# Nanobody variants against the ribosomal silencing factor RsfS

Target, bacterial RsfS: MVKAKEAVALIERIKELLAEKKAENVVALDLRRVSETLDYFVVASATSTPHLQALERHLLEKLEEEDLRPRPTAGQSPRWVVLDYGEVVVHLMTPEAREYYDLEGFWADAERL

Starting nanobody, numbered sequentially along the chain: EVQLVESGGGVVQPGGSLRLSCAASGFTSDLFMEYWYRQAAGIERELIASIINYSYPKYVDSVKGRFTISRDNSENTMYLQMNSLRAEDTGLYYCARTEEDEDDESEIYLYWGQGTLVTVSS

Computed backbone of the complex, before any changes:
């Protein structure tokens, strides 16, 4: 199915964009075998709230240039931003929030990409 | 000031269905996790399902395919639709929700409801 290849390409693009702004500990999770409704998560750390905001702006701006806009979400916090690109959902977090919410531990049975 | 109130528990026969509700009030965070836990007699409270607000549900294996978590954001209420209930689903069901402290950016708190009892028996 070509959709899986397209999602993986988007994940790689997101990883590149996050690296350009020095995101830390970027992890991609393949949820397709462990969830009926979810495909992929990308989780990345920012060192501070301003850094988290810079990562968000960079992703939004660069992906919009490629005609990709995230779906509307309920909101964000100074510690956690969610960007929902459909098959790929990006979680930007401070290290403290990442440890507390522990999405990776909750989805420990997911494959890493 | 924050409050979670569960409802919808009751007595049901094996194979039956129940819909639990968790009504939230007083919370201010725009992004949060909500959870359903259950506690059977003599057992520690166990996580059974979670949702990041609006979407992204996760279930433990014992309830996958039988339970569905959802939210109605206009009512600030989370639901747990429980189908194909079994005797081992009997227990006190709690909802929980995260909230961030506006005064201390590193503080994340977990708030609990008081629980609603589900009894599955013939």
């Amino acid at each position: 199915m070509v959709k899986a290849k397209e999602a993986v390409a988007l994940i790689e693009r997101i990883k590149e964009l996050l690296a350009e702004k020095k995101a830390e500990n970027v992890v991609a999770l393949d949820l397709r075998r462990v969830s009926e409704t979810l495909d992929y998560f990308v989780v990345a750390s920012a060192t501070s709230t301003p850094h988290l905001q810079a990562l968000e702006r960079h992703l939004l701006e660069k992906l919009e240039e490629e005609d990709l806009r995230p779906r509307p979400t309920a909101g964000q916090s100074p510690r956690w931003v969610v960007l929902d690109y459909g098959e790929v959902v990006v979680h930007l977090m401070t290290p403290e929030a990442r440890e507390y919410y522990d999405l990776e531990g909750f989805w420990a049975d997911a494959e890493r990409l | 000031e924050v409050q979670l109130v569960e409802s919808g528990g009751g007595v049901v026969q094996p194979g039956g269905s129940l819909r639990l509700s968790c009504a939230a009030s007083g919370f201010t965070s725009d992004l949060f996790m909500e959870y359903w836990y259950r506690q059977a007699a003599g057992i520690e409270r166990e996580l059974i399902a979670s949702i990041i607000n609006y979407s992204y549900p996760k279930y433990v294996d014992s309830v996958k395919g039988r339970f569905t978590i959802s939210r109605d954001n206009s009512e600030n209420t989370m639901y747990l639709q429980m189908n194909s209930l079994r005797a081992e689903d009997t227990g006190l069901y709690y909802c929980a929700r995260t909230e961030e402290d506006e005064d201390d950016e590193s503080e994340i708190y977990l708030y609990w409801g008081q629980g609603t009892l589900v009894t599955v028996s013939s």

All structures and binding effects described here were computed, and none was measured.

## CDR1 and the target surface from G75 to W80

The CDR1 mutation D30Y left predicted affinity about where it was. Aspartate and tyrosine both rested against target G75, so the ring found no new partner. Binder L31 lost its contact with target Q76, and binder D104 its backbone hydrogen bond to target R79. The starting design was retained.

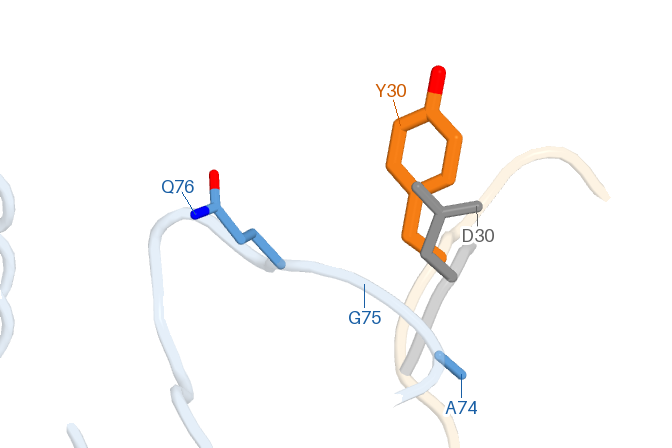
D30Y beside target A74, G75 and Q76, with the old side chain gray, the new one orange and target residues blue. Here and below, any dashes link polar atoms that lie close in one sampled model; the discussion ignores those that don't recur across predictions.

Pairing M33I in CDR1 with P57L in CDR2 also made little difference to predicted affinity, and neither was kept. Isoleucine preserved methionine's contacts with target W80 and Y101 but not L103, which binder I52 picked up. Position 57 remained peripheral, while binder L31 lost target V82 and binder Y54 lost target T73.

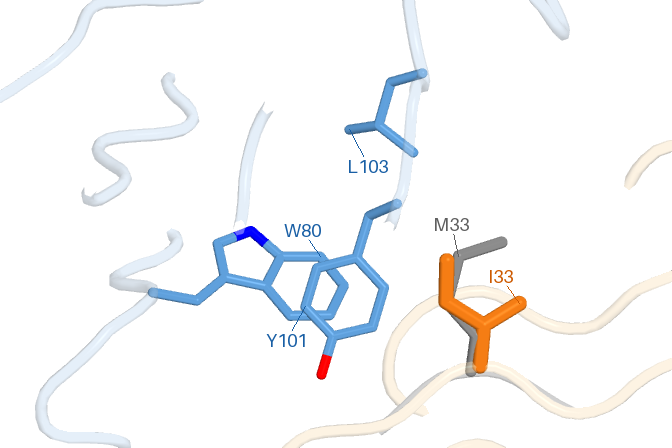
M33I with target W80, Y101 and L103.

## The F106 and W107 patch and the neighbouring strands

With F32Y in CDR1 and K58Y in CDR2, predicted affinity rose sharply, and this mutant became the best design so far. Position 32 only grazed target W80 with either ring. At 58, tyrosine gave up lysine's salt bridge to target D109 but still lay against target F106 and W107. An aromatic ring plausibly suits those aromatic partners better than a flexible, charged chain, although neither mutation was tried alone.

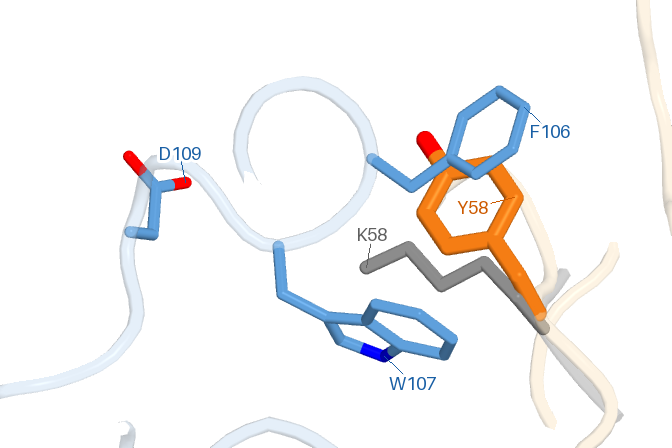
K58Y with target F106, W107 and D109.

On that new background, Y35S in CDR1 caused a large fall in predicted affinity. The tyrosine had leaned on target F106, which a small, polar serine probably could not reach. The mutant could not be placed reliably on the target.

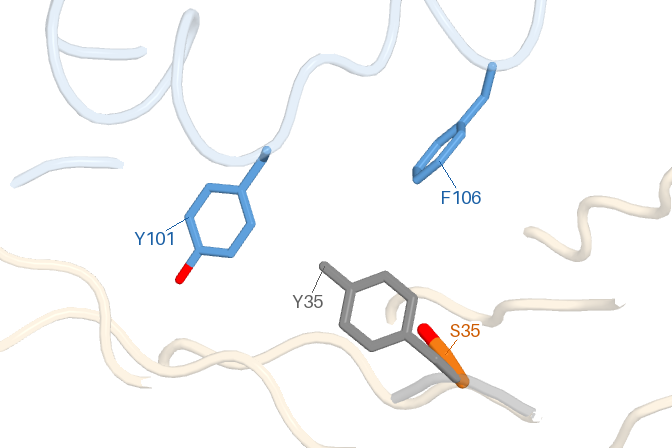
Y35S overlaid on the earlier pose, near target Y101 and F106.

Predicted affinity fell with Y58R. Arginine still contacted target F106 and W107 and added a hydrogen bond to the F106 backbone, while binder M33 lost target L103. The extra bond apparently did not make up for the ring and the lost packing.

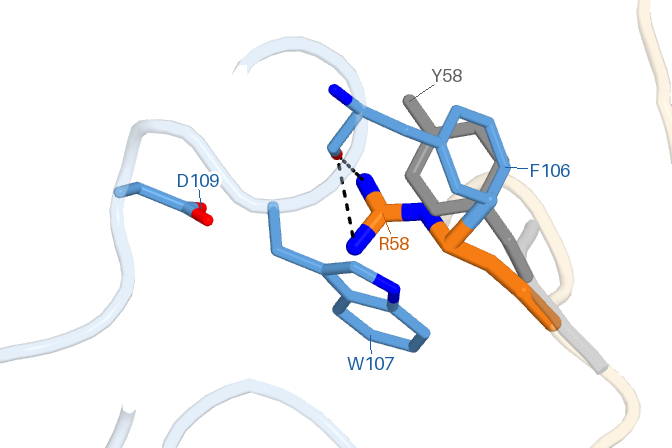
Y58R beside target F106, W107 and D109.

The CDR2 double mutant Y56M, P57I showed a steep fall in predicted affinity and had no dependable modelled pose. Binder Y56 had nestled among target L38, F41, V82 and V89 and hydrogen-bonded to target D84, whereas P57 only brushed target T37, L38 and W107. Methionine offers neither ring nor hydroxyl, but either mutation could have been responsible.

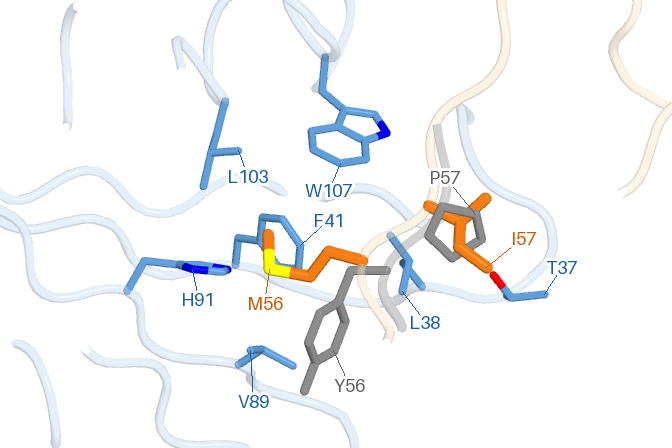
Y56M and P57I overlaid on the earlier pose, with target T37, L38, F41, V89 and W107.

Y58L sent predicted affinity far down, leaving the binding geometry uncertain. Leucine is hydrophobic, but shorter than tyrosine and without its flat face. Together with the lysine and arginine variants, this suggested that target F106 and W107 favor an aromatic partner over a merely greasy one.

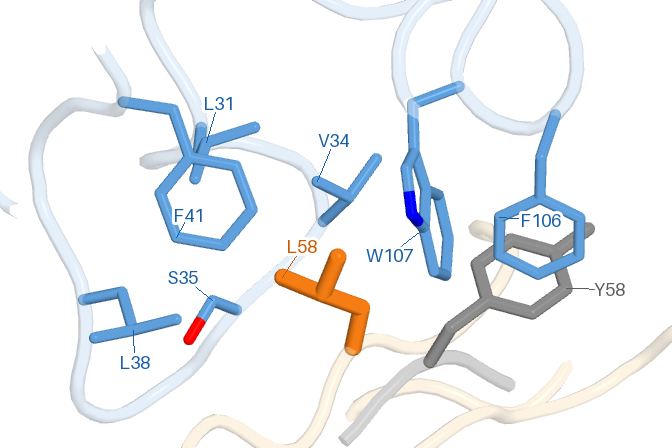
Y58L with target residues including L38, F41, F106 and W107.

For Y35V, predicted affinity fell. Valine lost the contact with target F106 and found no stable substitute, and binder M33 came away from target W80 and L103. New contacts did not compensate: binder P57 met target L38, binder K64 met target V34, and binder Y58 hydrogen-bonded to the target F106 backbone. Like serine, valine was probably too short.

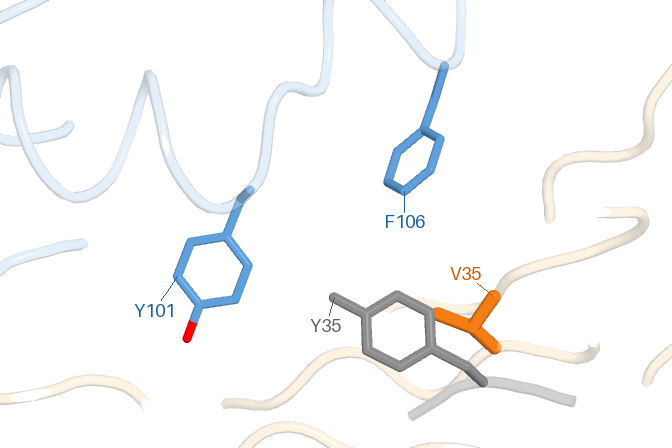
Y35V near target Y101 and F106.

P57L, this time alone, lowered predicted affinity greatly, and no trustworthy pose emerged. Proline's faint contacts with target T37, L38 and W107 did not explain this. It may help shape the backbone between binder Y56 and Y58, but the same mutation had been tolerated alongside M33I in the starting design, so any such role seems to depend on context.

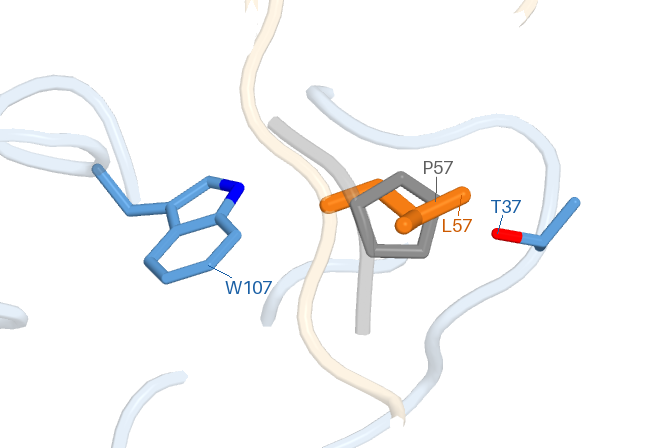
P57L overlaid on the earlier pose, beside target T37 and W107.

## The CDR3 contacts and the site around binder Y56

The best design so far still carried only F32Y and K58Y. Adding E100M in CDR3 made predicted affinity fall sharply. The glutamate had formed a salt bridge with target R79 and hydrogen bonds with target S77 and Y101. Uncharged methionine cannot reproduce that network, which may be why the mutant had no well-defined pose.

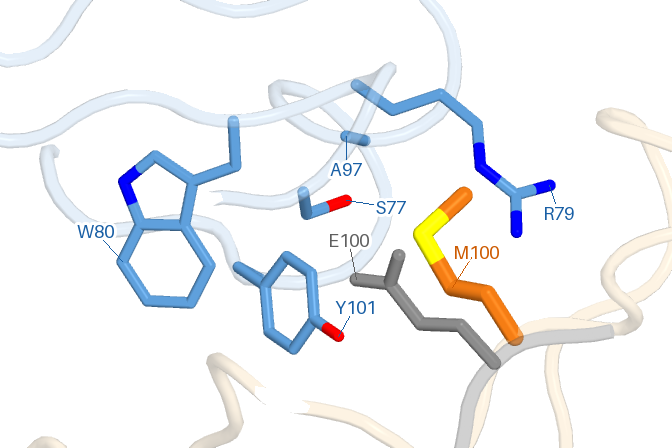
E100M with target S77, R79 and Y101.

Combining Y56N in CDR2 with I108W in CDR3 brought another large fall in predicted affinity, with no reliable model of the complex. Asparagine was probably too small and polar for the hydrophobic site around target F41 and V82. Tryptophan may have crowded target Y100 and Y101, where isoleucine had fitted. The two effects could not be separated.

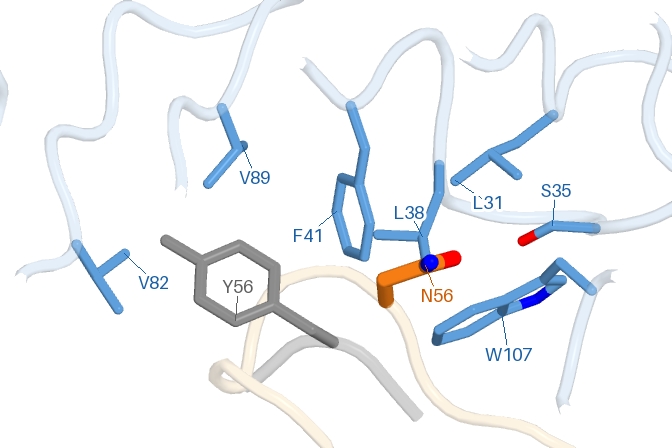
Y56N overlaid on the earlier pose, among target L38, F41, V82 and V89.

Predicted affinity dropped far with I108E, and the mutant's placement was unresolved. Isoleucine had presented a nonpolar surface to the rings of Y100 and Y101 on a target helix. Burying a carboxylate there would likely be costly, even with target R79 nearby.

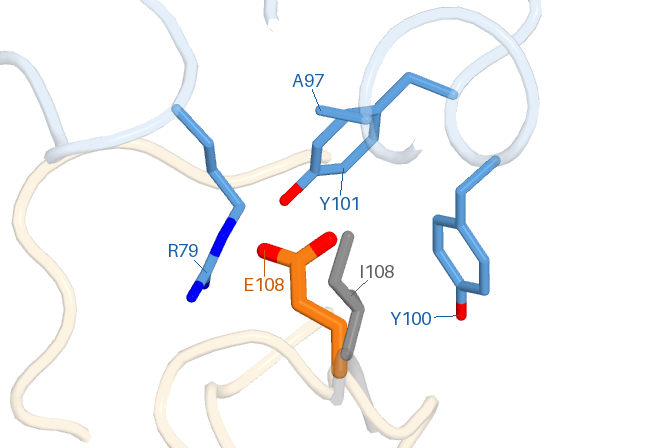
I108E overlaid on the earlier pose, with target R79, A97, Y100 and Y101.

I108Y likewise cut predicted affinity heavily and yielded no convincing pose. Although target Y100 and Y101 are aromatic, a ring did not replace isoleucine against them. The space may suit only a compact, branched side chain.

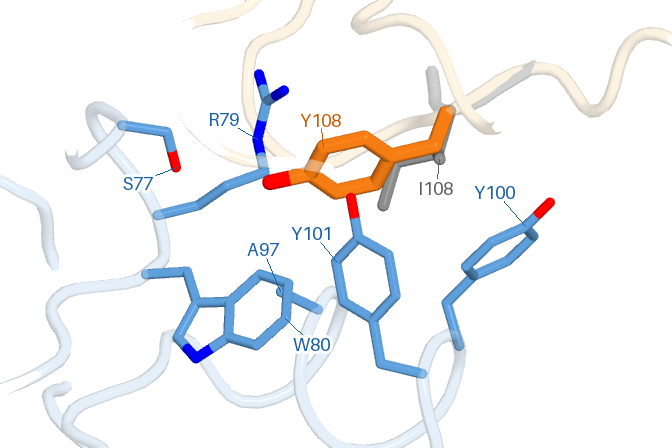
I108Y overlaid on the earlier pose, near target R79, W80, Y100 and Y101.

When T98V and L110Y were made together in CDR3, predicted affinity fell a long way and the pose became uncertain. Binder T98 had sat against target Y101, while L110 had scarcely reached target Y100. Valine removes threonine's hydroxyl at similar size, and tyrosine adds bulk at 110. Either change might account for the loss.

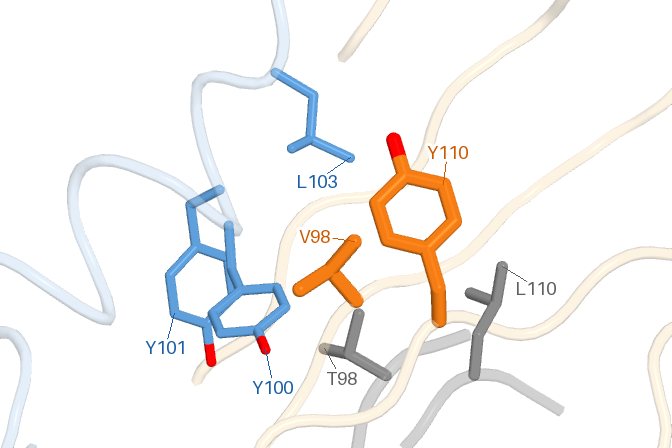
T98V and L110Y with target Y100, Y101 and L103.

The single CDR2 mutation Y56I produced a steep fall in predicted affinity, without a credible bound arrangement. Isoleucine cannot hydrogen-bond to target D84 and probably cannot span target L38, F41, V82 and V89 as the ring did. Unlike the double mutants, this one isolated the importance of Y56.

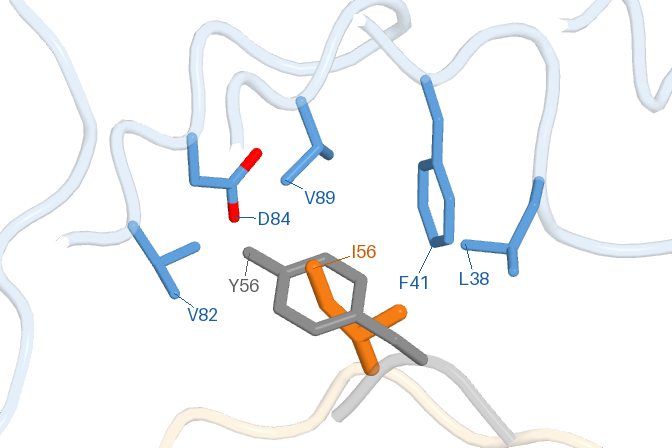
Y56I among target L38, F41, V82, D84 and V89.

With I108N, predicted affinity again fell greatly, and the new contacts could not be established. Asparagine is close to isoleucine in size, but its amide is a poor match for the rings of target Y100 and Y101. Taken together, the variants at 108 suggested that both shape and nonpolar character mattered. None of these mutations was carried forward.

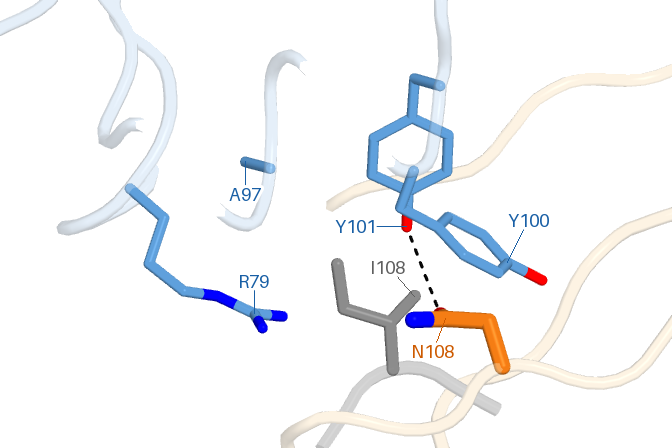
I108N with target R79, A97, Y100 and Y101.

## The target loop from A74 to R79

Predicted affinity rose with Y54E in CDR2, which joined F32Y and K58Y in the best design so far. Tyrosine had lain against target T73 and A74, whereas glutamate only skimmed A74. The contacts did not explain the gain, though a charged side chain may be more comfortable if this position is largely exposed to water.

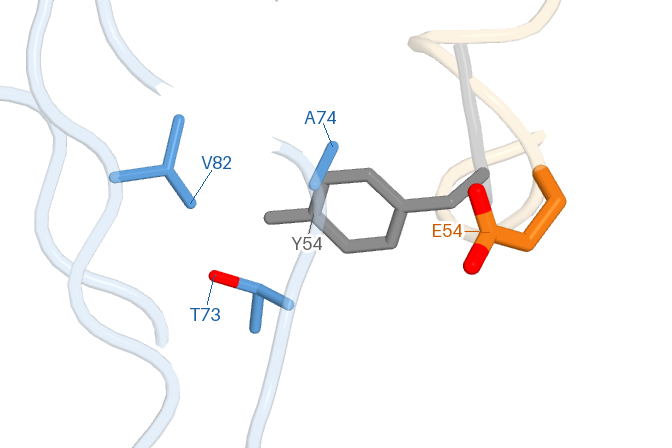
Y54E near target T73, A74 and V82.

E100D in CDR3 raised predicted affinity further and was also kept. Aspartate preserved the salt bridge to target R79 and the hydrogen bond to target S77, but gave up glutamate's packing against R79 and its bond to target Y101. Binder T98 gained contact with target Y100, while binder M33 lost target W80. Set beside E100M, this suggested that the charge was important and that a shorter acid let CDR3 settle more favorably.

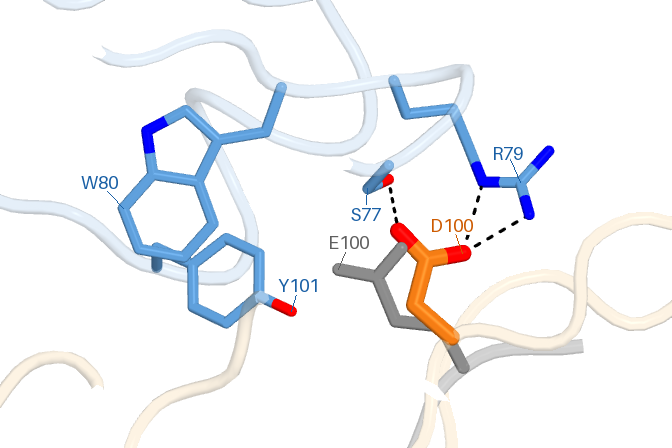
E100D with target S77, R79, W80 and Y101.

The CDR3 mutant E107A had essentially unchanged predicted affinity and was not adopted. Both side chains made only glancing contact with target R79, and binder I108 gained a contact with that arginine. Unlike the acid at 100, this one appeared dispensable.

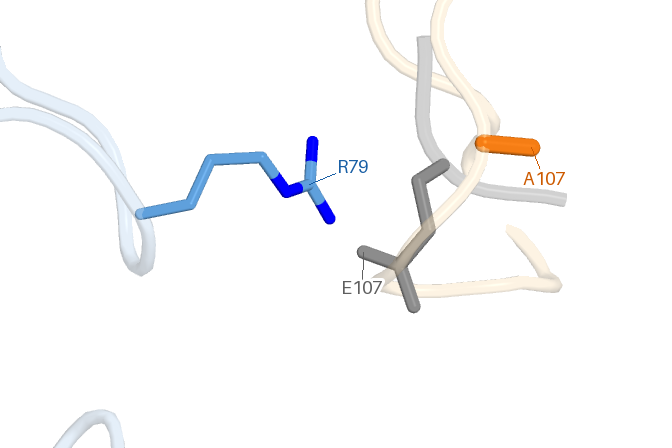
E107A beside target R79.

## The interface as a whole

The best design overall carried F32Y, Y54E, K58Y and E100D. Its predicted affinity was far above that of the start, and its interface was modelled with confidence.

Final sequence: EVQLVESGGGVVQPGGSLRLSCAASGFTSDLYMEYWYRQAAGIERELIASIINESYPYYVDSVKGRFTISRDNSENTMYLQMNSLRAEDTGLYYCARTEDDEDDESEIYLYWGQGTLVTVSS

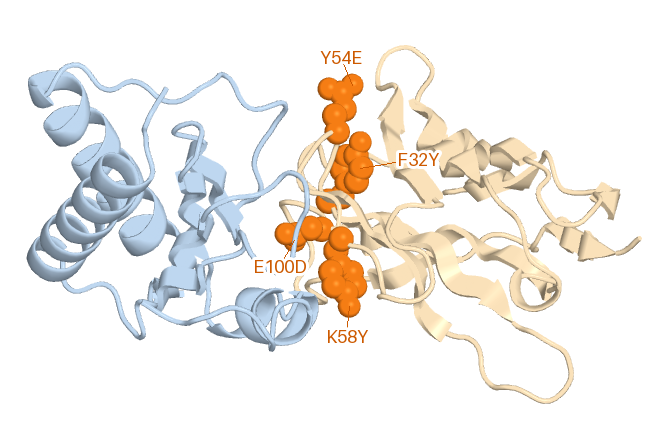
The final complex, with RsfS pale blue, the nanobody pale orange and the side chains changed by F32Y, Y54E, K58Y and E100D as orange spheres.

The predictions favored tyrosines at binder positions 35, 56 and 58: Y35 against target F106, Y58 against target F106 and W107, and Y56 among target L38, F41, V82 and V89, hydrogen-bonded to D84. In CDR3 they favored an acid at 100, preferably aspartate, for target S77 and R79, and a compact hydrophobic isoleucine at 108 against the target helix bearing A97, Y100 and Y101. Binder L31, M33, L47 and I52 supplied further nonpolar contact. Glutamate was preferred to tyrosine at 54, while positions 30 and 107 tolerated the changes tried.

The predictions argued against small residues at binder position 35, non-aromatic ones at 56 or 58, loss of charge at 100, and polar or bulky residues at 108. They also favored keeping binder P57 despite its slight contact, and avoiding the combination of T98V and L110Y.